# Reading a minibinder's interface with a DUF1798 protein

The starting design is a 78-residue minibinder that lays its fourth helix against a DUF1798 family protein from Bacillaceae, with support from its second and third helices. Every structure and binding outcome here is computed, and none is measured.

Target sequence: MENYEKLIKLTNMLKTFNNKCIGILEQRKELTHVEVDFYREVYPFANEVNKILDMWKTNAFQWINEQNPKYIYPLQIESTIENLQTLSVQVFYNEGKGKRLLNLHQSVDYLLNAMISELKEK

Starting binder: MSKRLSRRELRRILKEIRKGNKRAAFEGLAEYDPREVDRAMKKYKSSLTPEERDDFFDLLPLPVLLIQRHERRQRRRR

Predicted structure:
């Protein structure tokens, strides 16, 4: 029996990172005069997100291949990876793209919640 | 001394982003040291047209990937 505890843990970690992205976006609205320090601020956060995404991708594809969940497809996994990778960097840069960034956040959140629901039903 | 990323070269890379050619844009950045990419992106941001600034915004995730590739290559040379 596959319980997929590692995938559940990774998925919840990504939910936490996704929420942190929105927190950063809100914080950066108040810091419009402060230049972004890529190496001290952006890279450490984005690098950590990418490391978890790499493990998540492997585990999510394995789950889909083994269990063939009804509403979760490989393309959604790839889109979520790209969206969160993009979001984890772009939130630091206050370029007036708040609506677009919120849409990325919502898309990621939707997929991650859907995965948790599918994983707990089994 | 490392190769310098010019404004003209950055704009050429941004055109690849506009075309949807993320791989070509990444390989263009990969000709340069990651710290030089950061310097050039900071320096030339204010001189970009509004359309180029949209492309610049879309380019932003690639420097993260560039550093990760650089770090992997250094580990292999040990």
């Amino acid at each position: 029996m596959e319980n997929y505890e590692k995938l559940i843990k990774l998925t919840n970690m990504l939910k936490t990172f996704n929420n942190k992205c929105i927190g950063i976006l809100e914080q950066r609205k108040e810091l419009t005069h402060v230049e972004v320090d890529f190496y001290r601020e952006v890279y450490p956060f984005a690098n950590e997100v990418n490391k978890i995404l790499d493990m998540w991708k492997t585990n999510a594809f394995q789950w889909i291949n083994e269990q063939n969940p009804k509403y979760i497809y490989p393309l959604q996994i790839e889109s979520t990876i790209e969206n969160l990778q993009t979001l984890s960097v772009q939130v630091f840069y206050n370029e007036g793209k708040g609506k677009r960034l919120l849409n990325l956040h919502q898309s990621v959140d939707y997929l991650l919640n859907a995965m948790i629901s599918e994983l707990k039903e089994k | 001394m490392s190769k310098r990323l010019s404004r003209r070269e950055l704009r050429r890379i941004l055109k690849e982003i506009r075309k949807g050619n993320k791989r070509a844009a990444f390989e263009g950045l990969a000709e340069y040291d990651p710290r030089e990419v950061d310097r050039a992106m900071k320096k030339y941001k204010s001189s970009l047209t509004p359309e180029e600034r949209d492309d610049f915004f879309d380019l932003l995730p690639l420097p993260v990937l560039l550093i990760q590739r650089h770090e992997r290559r250094q580990r292999r040379r040990r």

Along helix 4, the binder's F57 lies near a target loop carrying Y93, E95 and K97. Farther along, its P63, V64 and I67 meet an aromatic patch made of the target's F38, Y39 and Y43. Each step makes one or two swaps in the template, meaning the best design so far, and is judged against it. Swaps always name binder residues.

## The target loop and the aromatic patch

Q: Step 1 makes R35H and F57Y. R35 rests on the target's Y39, and F57 on its Q90, E95, K97 and L101, with backbone hydrogen bonds to Y39 and Q90 respectively. Would you keep this variant or drop it?

A: Drop it; predicted binding suffers badly. H35 keeps arginine's contacts. Y57 gains the target's Y93 and a hydrogen bond to E95, but stops packing against Q90 and L101. These modest shifts hardly explain so large a loss.

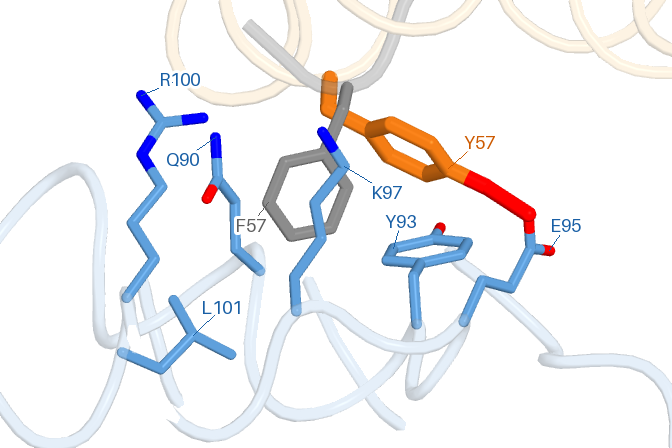
F57Y near the target's Q90, Y93, E95 and K97, with the old side chain gray, the new one orange and target residues blue. Throughout, dashed lines are the polar contacts of just the one model drawn; the text counts only contacts that most of the models share.

Q: Step 2 makes R35L and F57W, again replacing the arginine on the target's Y39 and the ring beside its E95 and K97. Is this a predicted upgrade over the template?

A: No, it's a steep downgrade, with no reliable bound arrangement. Tryptophan may be too bulky, or leucine a poor substitute for arginine's long, charged side chain.

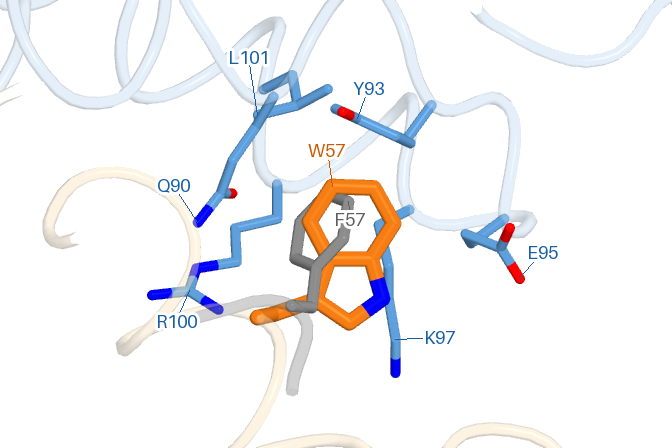
F57W beside the target's Q90, Y93, E95 and K97.

Q: Step 3 makes L60Q and E71R. L60 leans on the target's Y93, while E71 touches and hydrogen-bonds to its Y43. Is the variant worth synthesizing for tighter binding?

A: No, it is predicted to bind far worse, and its placement is uncertain. Glutamine makes a hydrophobic contact polar, while arginine cannot accept a hydrogen bond from tyrosine as glutamate can. Either could be responsible.

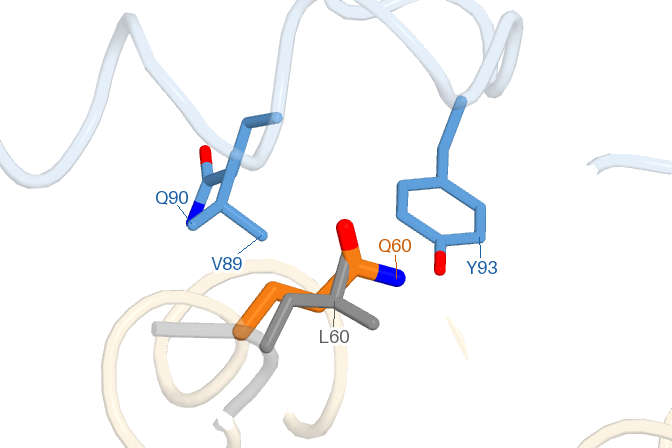
L60Q near the target's V89, Q90 and Y93.

## The edges of the interface

Q: Step 4 makes S6T in a loop and L59A in helix 4. Neither original residue touches the target consistently. Sorry to bother you, but is this change predicted to favor binding?

A: No, it is strongly unfavorable. Neither new residue engages the target, and the binder's P61 picks up the target's V89, so the contacts don't explain the loss. Perhaps L59 supports the binder's own fold.

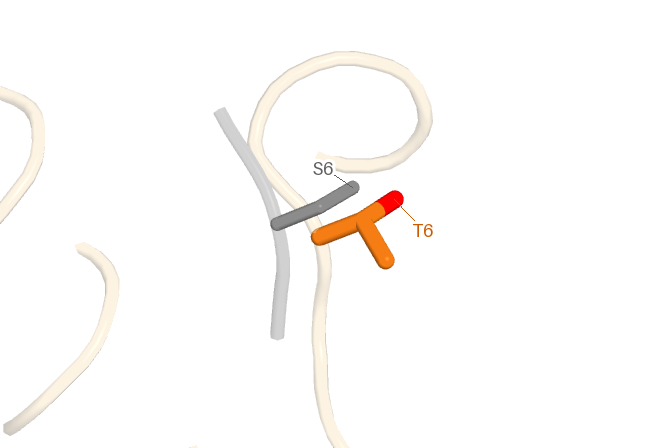
S6T, with no target residue close enough to be drawn.

Q: Step 5 makes K42R and D58Y. K42 only grazes the target's E35, while D58 forms a salt bridge with its R100. Does this sacrifice predicted binding strength?

A: Yes, a great deal, and no dependable complex emerges. K42R conserves charge, whereas D58Y puts a bulky neutral ring where an acid paired with arginine. That makes D58Y the likelier culprit, though it is not tested alone.

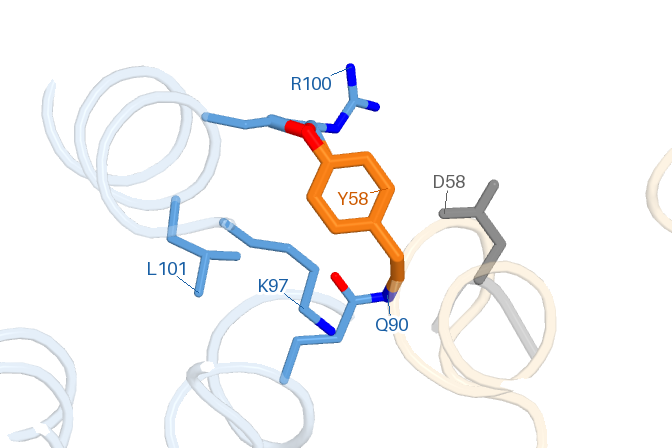
D58Y near the target's Q90, K97, R100 and L101.

Q: Step 6 makes K22Y and L65Y. K22 forms a salt bridge with the target's E82, and L65 just brushes its N50. Which label fits the prediction: beneficial, detrimental or neutral?

A: Detrimental, severely so, leaving the binder's position in doubt. Tyrosine cannot reproduce lysine's charge pairing, and the ring at 65 may crowd the interface edge.

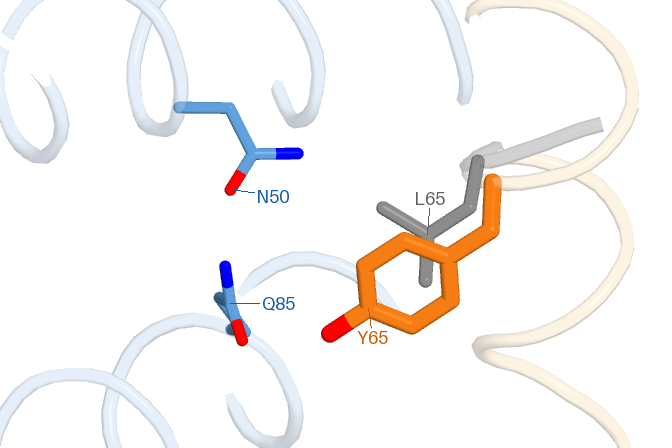
L65Y near the target's N50 and Q85.

## Around the target's Y39, Y43 and Q90

Q: Step 7 makes D38N and E71Q, turning acids into amides. The binder's D38 lies against the target's Y39, and E71 packs and hydrogen-bonds with its Y43. Keep or drop?

A: Drop it; modelled binding falls sharply. N38 touches the target's F38 as well as Y39, and the binder's K42 gains a salt bridge to E35. Q71 keeps the hydrogen bond but loses the packing. Removing negative charge from an already very basic binder may matter more than these local changes.

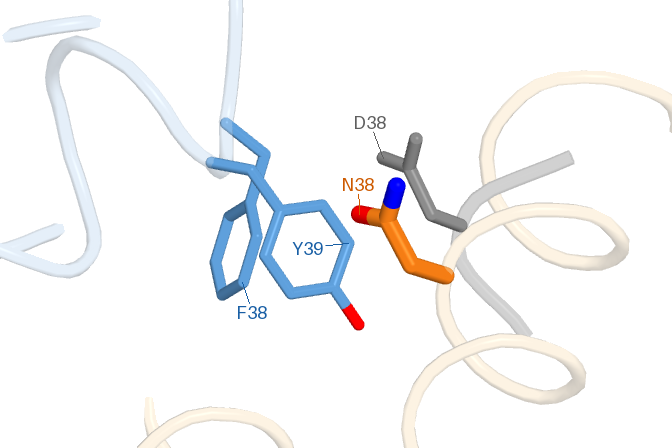
The binder's D38N beside the target's F38 and Y39.

Q: Step 8 makes F57G alone, removing the ring that sits against the target's Q90, E95, K97 and L101. Is that a predicted upgrade?

A: No, it's a major downgrade, without a trustworthy docked structure. This time the loss belongs to one position. Glycine probably leaves a gap against the target, and its flexibility may also loosen helix 4.

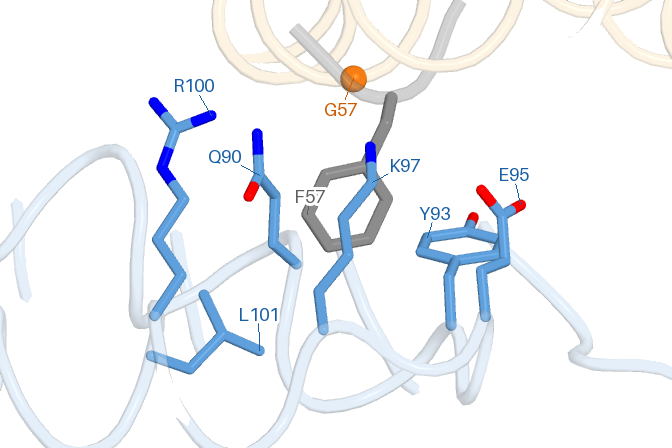
F57G facing the target's Q90, E95, K97 and L101.

Q: Step 9 makes F57M and Q68Y. F57 occupies the site beside the target loop, while Q68 rests on the target's Y43 and hydrogen-bonds to its N47 and N50. Is this one worth synthesizing?

A: No, it is expected to bind much worse, and the model cannot place it with confidence. Methionine is floppier than a ring, and tyrosine may fit poorly beside the asparagines. Their effects cannot be separated.

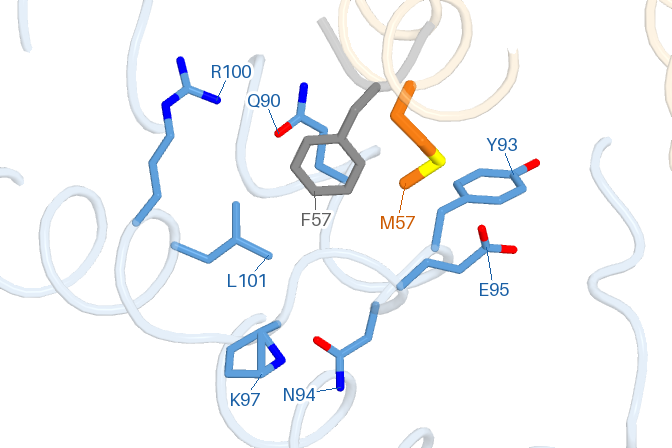
F57M near the target's Q90, Y93, E95 and K97.

Q: Step 10 makes D38Y and K45Y. D38 contacts the target's Y39, and K45 forms a salt bridge with its E95. Might I ask whether the prediction is favorable?

A: It is very unfavorable. The binder's Y38 reaches the target's F38 and Y39, but Y45 hardly meets E95, and the binder's P63 loses contact with F38. The new rings plausibly cost more in charge pairing and fit than they return in packing.

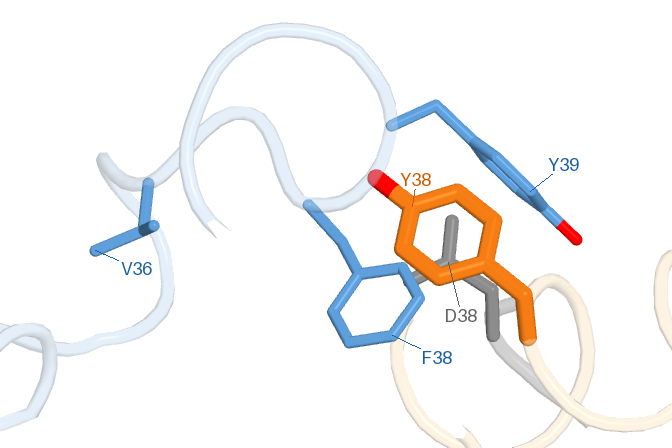
The binder's D38Y near the target's V36, F38 and Y39.

## Along the face of helix 4

Q: Step 11 makes F57L and Q68E. F57 packs by the target's E95 and K97, and Q68 hydrogen-bonds to its N47 and N50. Does the pair sacrifice predicted strength?

A: Yes, heavily, and no convincing binding arrangement appears. Leucine is smaller than phenylalanine, and glutamate lacks glutamine's hydrogen-bond donor, but there are no reliable contacts to show whether either difference matters.

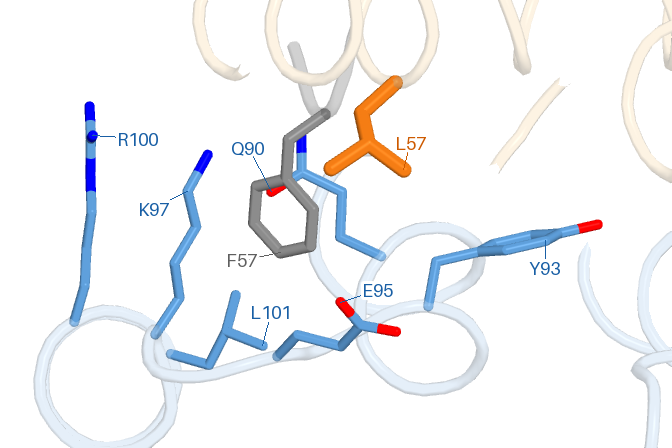
F57L beside the target's Q90, Y93, E95 and K97.

Q: Step 12 makes P63L alone. P63 sits within helix 4, against the target's F38. Is the predicted effect beneficial, detrimental or neutral?

A: Beneficial, and this variant becomes the template. L63 still packs against F38, now joined by the binder's L60. The binder's F57 trades the target's L101 for Y93, its D58 trades the R100 salt bridge for a hydrogen bond to Q90, and its P34 loses a backbone hydrogen bond to Y39. Leucine restores the backbone NH that proline lacks, so it probably steadies the helix while offering F38 more hydrophobic surface.

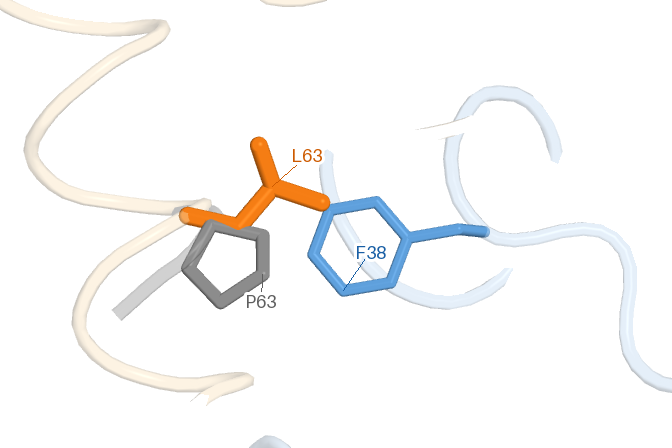
P63L against the target's F38.

Q: Step 13 makes F57L on the template carrying L63. Here F57 contacts the target's Q90, Y93, E95 and K97. Would you keep it or drop it?

A: Either way; predicted binding scarcely shifts, so the template stays. L57 preserves all those contacts, including the backbone hydrogen bond to Q90. In this setting a sizeable hydrophobic side chain seems sufficient, even without a ring.

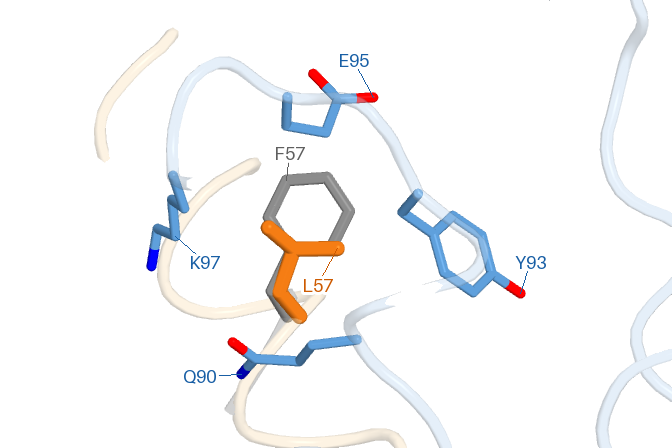
F57L among the target's Q90, Y93, E95 and K97.

Q: Step 14 makes F57Y and Q68E. F57 has those same neighbors, and Q68 touches the target's Y43 and hydrogen-bonds to its N47 and N50. Is this a predicted upgrade?

A: Yes, it's an upgrade, and both swaps join L63 in the template. Y57 retains phenylalanine's contacts and adds a hydrogen bond to the target's E95. E68 packs against Y43, N47 and N50, and of its hydrogen bonds keeps the one to N50. Neither swap can claim the credit alone. Each fared badly earlier, in steps 1 and 11, so their value apparently depends on the accompanying swap, on L63, or on both.

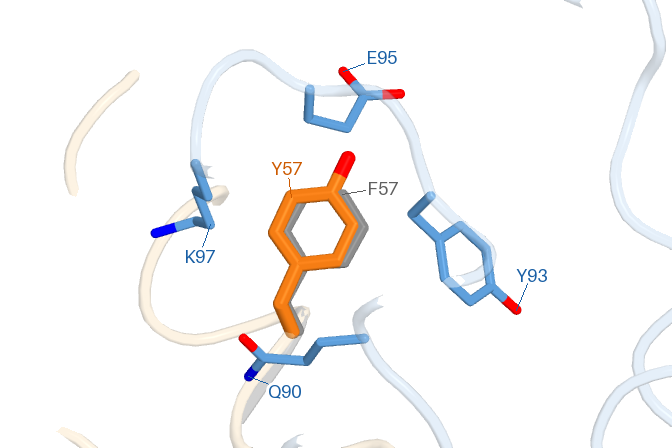
F57Y among the target's Q90, Y93, E95 and K97.

## Near the target's V89, and the binder's ends

Q: Step 15 makes P61I and R73E. P61 now rests on the target's V89, while R73 has no lasting target contact. Is the variant worth synthesizing?

A: No, it is predicted to bind worse. I61 touches the target's T86 as well as V89, and E73 stays clear. The contacts offer no obvious cause.

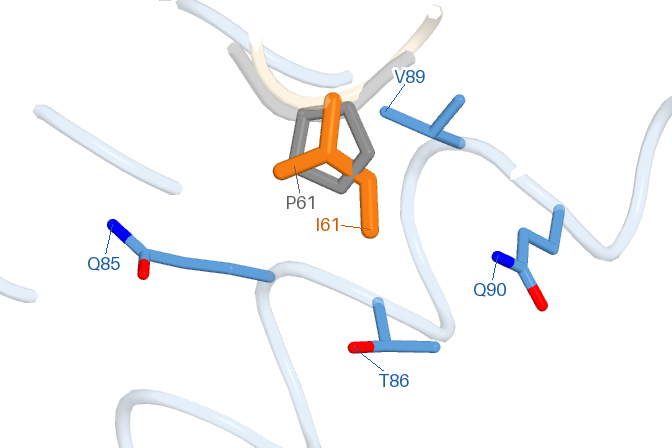
P61I near the target's Q85, T86, V89 and Q90.

Q: Step 16 makes P61I by itself, replacing the proline on the target's V89. If I may, is that predicted to be favorable?

A: No, it is unfavorable, so this swap hurts even without R73E. I61 again reaches T86 and V89. Proline may give the helix a shape that suits this surface, or branched isoleucine may sit awkwardly. The benefit of replacing P63 does not extend to every proline.

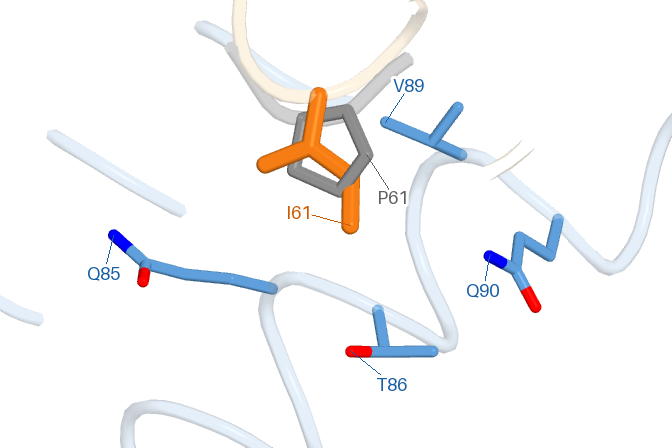
P61I on its own, beside the target's T86 and V89.

Q: Step 17 makes M1N at the binder's N-terminus, where methionine has no stable target contact. Does it sacrifice predicted strength?

A: No, strength is about the same, and the template is unchanged. N1 also stays off the target, which probably explains the indifference.

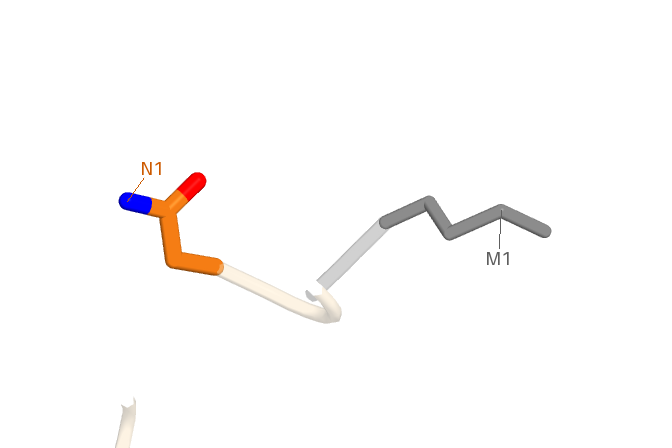
M1N with the old binder laid onto the new pose and no target residue close enough to be drawn.

## What this target wants

The best design is the step 14 variant, carrying F57Y, P63L and Q68E. It is predicted to bind better than the start, with a confidently modelled interface.

Final binder: MSKRLSRRELRRILKEIRKGNKRAAFEGLAEYDPREVDRAMKKYKSSLTPEERDDFYDLLPLLVLLIERHERRQRRRR

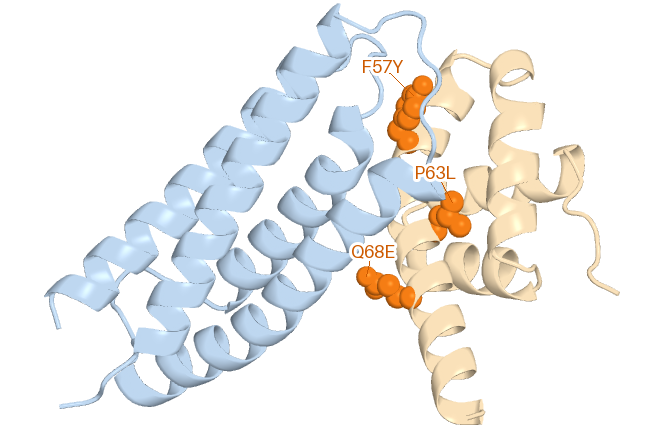
The whole final complex, with the target pale blue, the binder pale orange and side chains that differ from the start as orange spheres.

The predictions favor a hydrophobic face on helix 4. The binder's L60, L63, V64 and I67 gather around the target's F38, with V64 and I67 also meeting Y43. Leucine at 63 is the one improvement traced to a single swap, while position 61 prefers proline to isoleucine.

Position 57 needs a substantial side chain against the target's Q90, Y93, E95 and K97. With L63 present, phenylalanine and leucine fare alike, and tyrosine paired with E68 does better. The binder's E68 and E71 supply hydrogen bonds to the target's N50 and Y43.

Around this core, the best model pairs the binder's K22, K45, D54 and D58 with the target's E82, E95, K97 and R100, respectively, and holds the binder's R35 and D38 against Y39. The predictions argue against glycine at 57 and, less firmly because those swaps came in pairs, against making position 60 polar or trading charged contacts for bulky rings. Extra contacts alone do not guarantee better predicted binding.